Side-chain replacements in a minibinder directed at ribosomal protein uL10

The target was uL10, a protein of the large ribosomal subunit, from Alphaproteobacteria.

Target sequence: MDRAEKKEMVETLNDIFTTSGSVVVARYKGLTVAQMTELRRRMGGAGAQFKVIKNRLAKIALANTADGAGADLFLEPTGIAFAKDPVTAAKVAADFAKTTDKFVIVGGLLGKQALDADSVKALAAIPSMEELRSKLLSVFLAPGTNLVRQLNAPAQNLVGVLAAYKEKQEKQEAA

Starting 70-residue binder: SERERIKRRFERVKGRVYRIIRRRERREGGPTERSRILRVIVILLEEELENTDEPEIALLYMEELLEAIS

The two are predicted to dock like this:
Amino acid sequence: MDRAEKKEMVETLNDIFTTSGSVVVARYKGLTVAQMTELRRRMGGAGAQFKVIKNRLAKIALANTADGAGADLFLEPTGIAFAKDPVTAAKVAADFAKTTDKFVIVGGLLGKQALDADSVKALAAIPSMEELRSKLLSVFLAPGTNLVRQLNAPAQNLVGVLAAYKEKQEKQEAA
Amino acid sequence: SERERIKRRFERVKGRVYRIIRRRERREGGPTERSRILRVIVILLEEELENTDEPEIALLYMEELLEAIS
């Protein structure tokens, strides 16, 4: 790779790190061509991408955009999974890692914060951002909405109210 | 400013959320799957606050998180 190509790759990585909702960092040593093709197909189908990278170029790009946060994640040989949505790449990467021990999640970036591998798995467990926002707001923003739903829909409004009550399952289990 | 006041309150509520998370982690002998999920949600809400034109809604999300885990 010549100097112009390295500069272009650093600019590409800068864009990825600044525009992606999250970036998952993974080792891929030992994946077959068929497995790599499947990984890329799963990523593409979900609206994410997987890119094999040179660690030095990724570290340069992080220094330019995130003040070097997460540079320690880039130990050879690594690739990145990324998407505009903050949970999509983590979900696909976590699912793919279950199919082979040759794809190992090392960690990730969420905003400007570095995540360890277990935190990426936690990110993969988040429902969609839409569903997360909806669950967080369902009890307190909708007293009038709950009334309208009960007037216009049968017992399904009661399910919505019970879903808000079920958020307390996290409270019971975390206590 | 109004945005600055909202950010200050967001930080107070976030502090309370982290205290609950740390208490649960101490009881469990360390981080758990659930406590890591809560920590990731806090980060997602921080990013929302940073990027939104409606910081009061991001604050509301954090307040609802606190209520759900309290």

The site ran from target L110 to F140 across strand, loop and helical segments, and also included P86. The binder met it with its second and third helices. All structures and binding outcomes described here were computed, not measured. Each mutant was built on the best design so far, the current lead, and compared with it.

For L38R+I69D, the predicted binding outlook was strongly negative. Neither original residue had steady contact with the target, and the mutant could not be placed with confidence. Charges at these hydrophobic positions may have disturbed the binder's own fold.

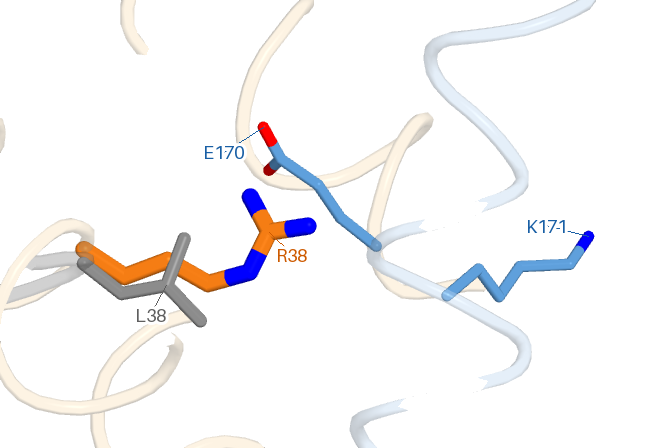
L38R overlaid on the earlier design's pose near target E170 and K171, with the old side chain gray, the new one orange and target residues blue. Here and below, any dashes link polar atoms that lie close in one sampled model; the text goes by what most predictions agree on, which may be fewer bonds.

One would have expected E48D+E64R to bind more tightly than the current lead. The shorter D48 kept the salt bridge to target R133. In a shifted pose, R64 lay against target L136 and V139, where E64 had met L136 and F140. Arginine's long aliphatic stem may have suited this nonpolar patch, although the two effects could not be separated. This mutant became the current lead.

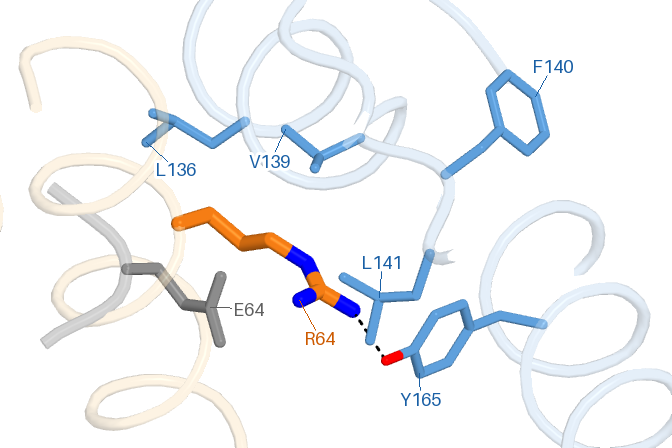
E64R with target L136, V139, F140, L141 and Y165.

Introduced next, R34A tightened predicted binding and was carried forward. R34 had no steady target contact, and A34 only grazed target V148, so contacts explained little. Alanine's high helix propensity may have helped.

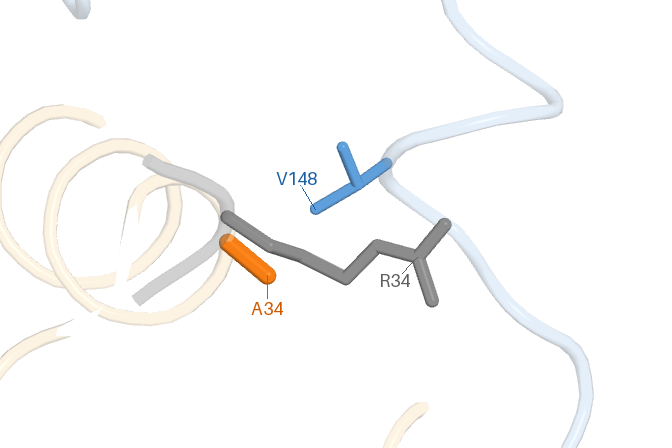
R34A with target V148.

The modelled outlook for L60V was roughly neutral. L60 had rested against target L137, which the shorter valine scarcely reached, suggesting that this contact contributed little. The current lead was retained.

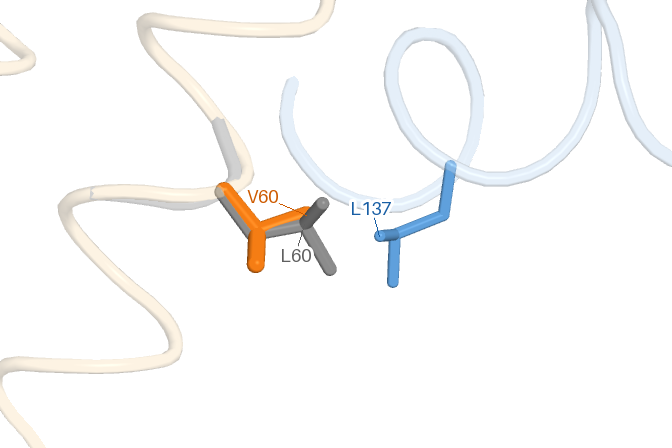
L60V with target L137, the old binder overlaid on the new pose.

E33M+I57L was expected to bind more tightly. Unlike the glutamate, M33 reached target A122, and binder R36 regained a salt bridge to target D116 seen in the starting design. Position 57 had no steady contact before or after. The added nonpolar contact was a plausible, though not isolated, cause. Both replacements entered the current lead.

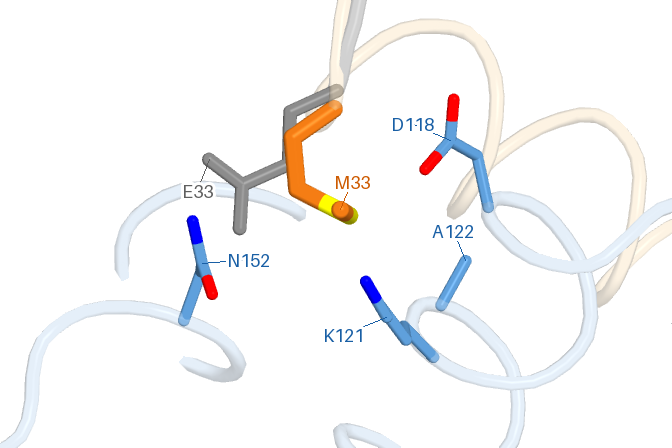
E33M with target D118, K121, A122 and N152.

Built into that design, I41L+L65Y loosened predicted binding and was set aside. Position 41 still met target I126 and L132, and position 65 still met L136. Binder D48 even gained contact with target M129, and binder R64 a hydrogen bond to the L136 backbone. The contacts did not explain the decline.

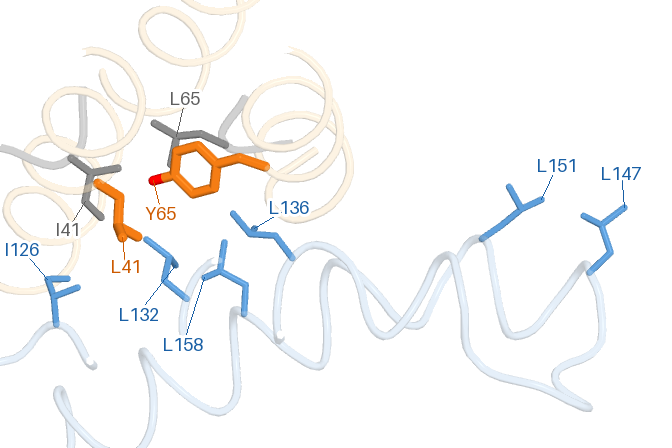
I41L+L65Y with target I126, L132, L136, L147, L151 and L158.

For I37Q+L45Q, the computed outlook was strongly negative. I37 had covered target A122 and A125; Q37 lay against A122 and I126 and hydrogen-bonded to the A122 backbone. Q45 barely retained the leucine's contact with target L136, and binder L44 lost target I126. One hydrogen bond apparently could not repay placing polar amides on a hydrophobic surface.

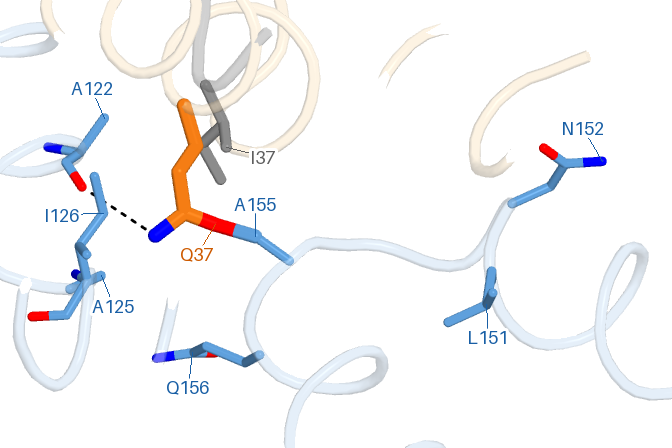
I37Q with target A122, A125, I126, L151, N152, A155 and Q156.

One would have expected Y61I+S70Q to bind far more weakly. Y61 had spanned target R133, L136 and L137, whereas I61 held none of them. The pose shifted, and binder R36, I37 and L45 lost target D118, A125 and L136, respectively. Position 70 had no steady contact in either form, making loss of the broad aromatic ring the likelier cause.

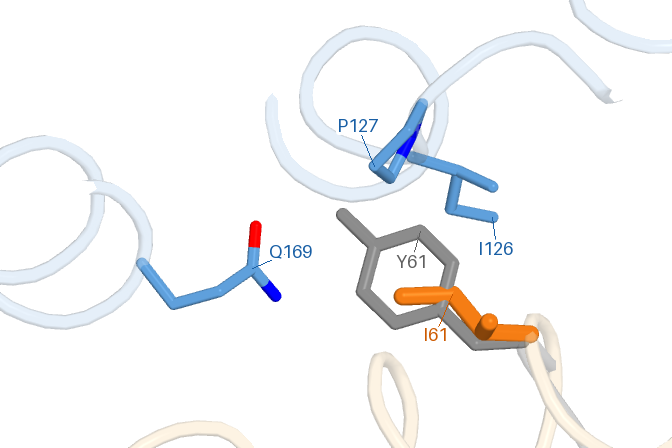
Y61I with target I126, P127 and Q169, the old binder overlaid on the new pose.

In the current lead, A68L left predicted binding about the same and was not kept. The alanine had touched target V139, and the leucine reached L147 instead, apparently an even exchange of nonpolar contacts.

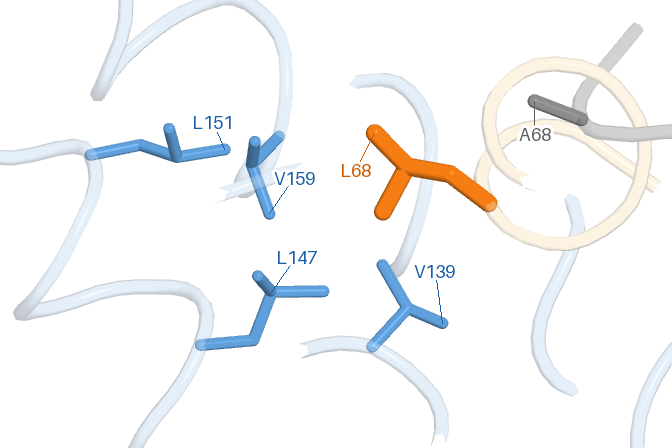
A68L with target V139, L147, L151 and V159.

The predicted outlook for R36H+D48E was strongly negative. R36 had formed salt bridges with target D116 and D118, and D48 with target R133, but the mutant had no reliable pose. Glutamate at 48 had made that bridge in the starting design, so suspicion fell mainly on histidine, which is shorter than arginine and mostly uncharged.

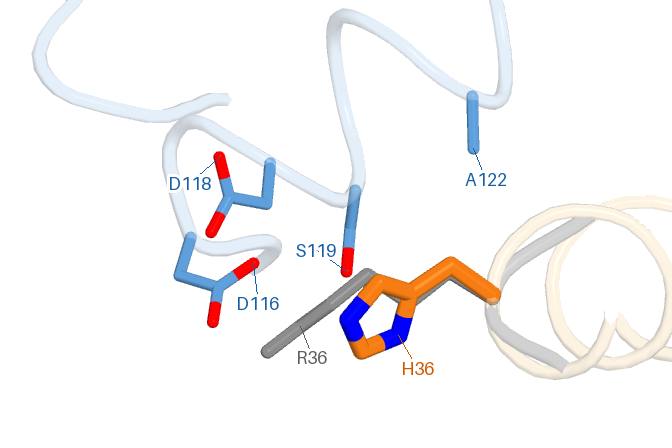
R36H overlaid on the earlier design's pose, with target D116, D118, S119 and A122.

I43W+R64Y was expected to bind much more weakly. In the current lead, I43 sat against target L110 and Q113, and R64 against L136 and F140. No convincing complex emerged for the mutant. Tryptophan may have been too bulky beside the target strands, though the tyrosine could also have contributed.

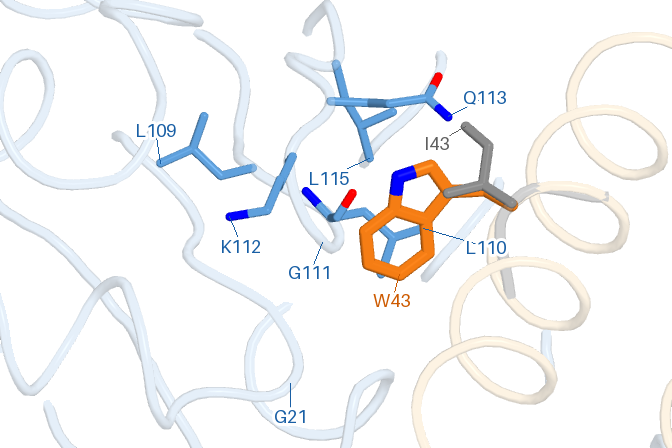
I43W overlaid on the earlier design's pose, with target G21, L109, L110, G111, K112, Q113 and L115.

Introducing E47F+R64Q weakened modelled binding. E47 had lain against target G111, whereas F47 met G21 and P86. Q64 kept target L136 and F140 and added a hydrogen bond to the F140 backbone. The pose shifted, and binder L44 gained target V87. These additions brought no net benefit, and the contacts gave no clear reason.

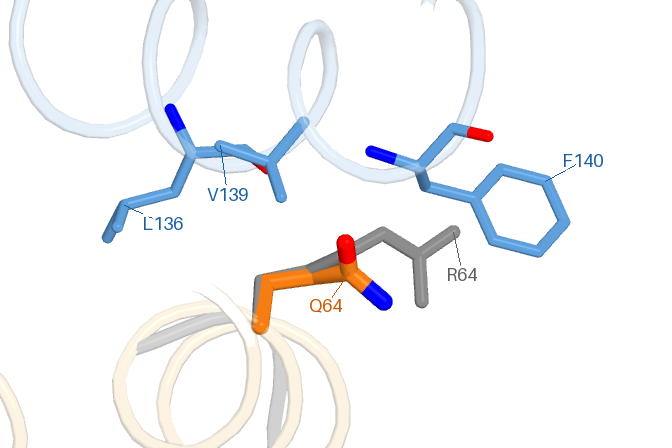
R64Q with target L136, V139 and F140, the old binder overlaid on the new pose.

For I43S+Y61I, the computed outlook was strongly negative. The mutant could not be positioned reliably. Serine offered little to cover target L110, and isoleucine at 61 had already failed to hold target R133, L136 and L137. Both binder helices had probably lost support.

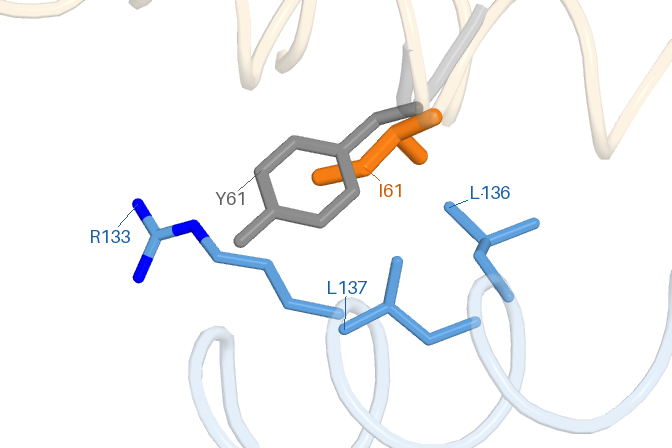
Y61I overlaid on the earlier design's pose, with target R133, L136 and L137.

One would have expected M33I+A68T to bind far more weakly. I33 lost the methionine's contact with target A122, and T68 only brushed target V139, the alanine's partner, and N152. The pose shifted, and binder I37 lost target A125. Both new residues were beta-branched, which may have strained the helices.

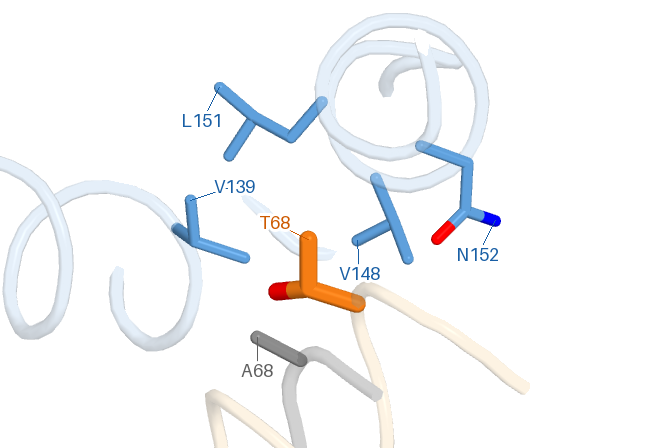
A68T with target V139, V148, L151 and N152.

Placed in the current lead, R36M+R64H greatly loosened predicted binding. The binder adopted a different pose. M36, unable to form salt bridges with target D116 and D118, lay among L110, L115, S119 and A122, while H64 left target L136 and F140 for L151. The charge pairing may have helped to fix the binder's orientation.

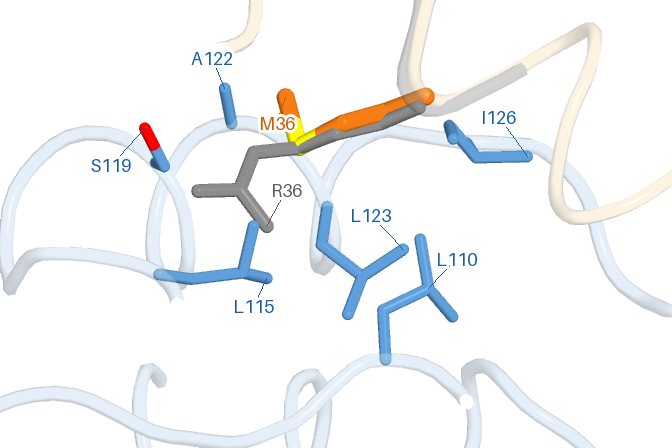
R36M with target L110, L115, S119, A122, L123 and I126, the old binder overlaid on the new pose.

The modelled outlook for I43A was strongly negative. Alanine kept target L110 but not Q113, while binder R36 lost its bridge to target D118 and binder I37 lost target A125. This single replacement showed that position 43 mattered in itself. Together with the serine and tryptophan mutants, it suggested a need for a medium-sized hydrophobic side chain.

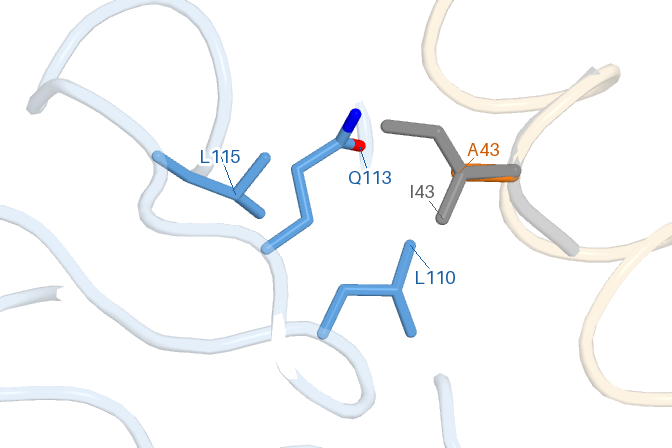
I43A with target L110, Q113 and L115.

M33A+R64F was expected to bind more weakly. A33 no longer reached target A122, and F64 added target L137 to L136 and F140. As the pose shifted, binder L60 lost L137 and binder E67 gained target V139. The ring may merely have displaced an existing contact, leaving the loss of methionine uncompensated.

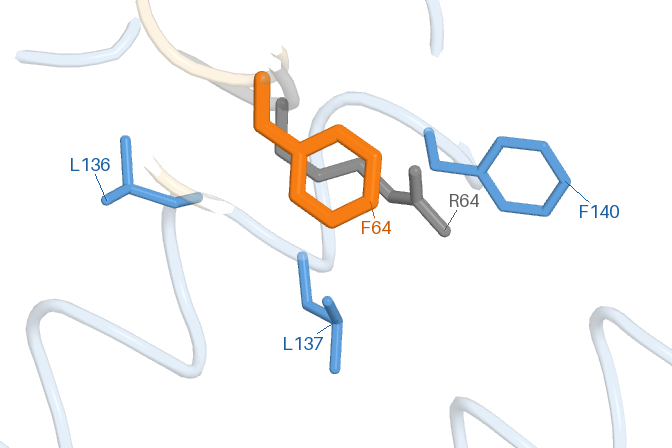
R64F with target L136, L137 and F140.

Introducing I37H+D48Y sharply reduced predicted binding. H37 only skimmed target A122 and I126, where isoleucine had covered A122 and A125. Y48 lay against target R133 but could not form the aspartate's salt bridge. Either loss could have been responsible.

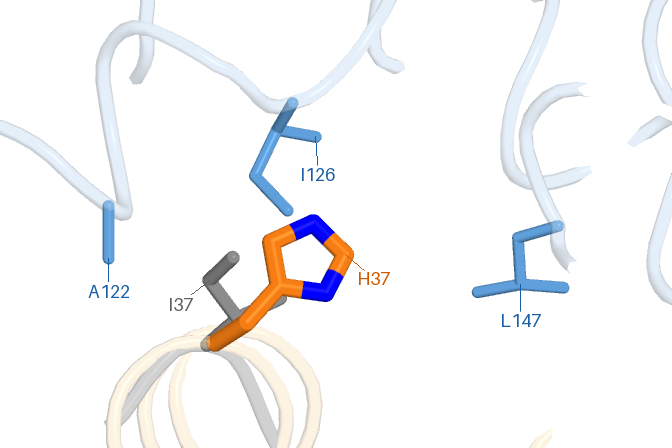
I37H with target A122, I126 and L147, the old binder overlaid on the new pose.

The best design overall carried E33M+R34A+E48D+I57L+E64R. It was predicted to bind far better than the starting binder, with a confidently modelled interface.

Final sequence: SERERIKRRFERVKGRVYRIIRRRERREGGPTMASRILRVIVILLEEDLENTDEPELALLYMERLLEAIS

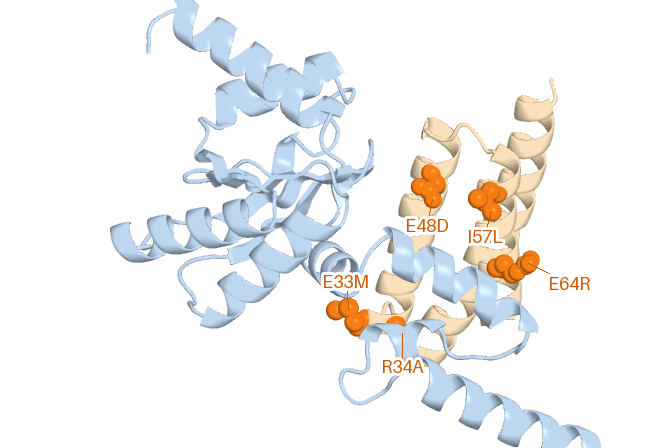
The whole final complex, with the target pale blue, the binder pale orange and side chains that differ from the start as orange spheres.

The predictions favored a hydrophobic face on the binder's second helix, formed by I37, V40, I41, I43, L44 and L45, over target L110, A122, L123, A125, I126, M129, L132 and L136. The clearest preference was for isoleucine's bulk at binder position 43. V40 and L44 were never varied, so their importance rested on contacts alone. Around this face, the predictions favored arginine at 36 for target D116 and D118, an acid at 48 for target R133, and methionine at 33 for target A122. On the third helix, they favored tyrosine at 61 across target R133, L136 and L137, and arginine at 64 beside L136 and F140. Most of these preferences were inferred from paired replacements.

Alanine was favored over arginine at binder position 34, while valine at 60 and leucine at 68 were tolerated. The predictions argued against polar residues on the hydrophobic face, a much smaller or larger residue at 43, loss of the salt bridges or the ring at 61, and charges at 38 and 69 together. Extra contacts alone did not ensure tighter predicted binding.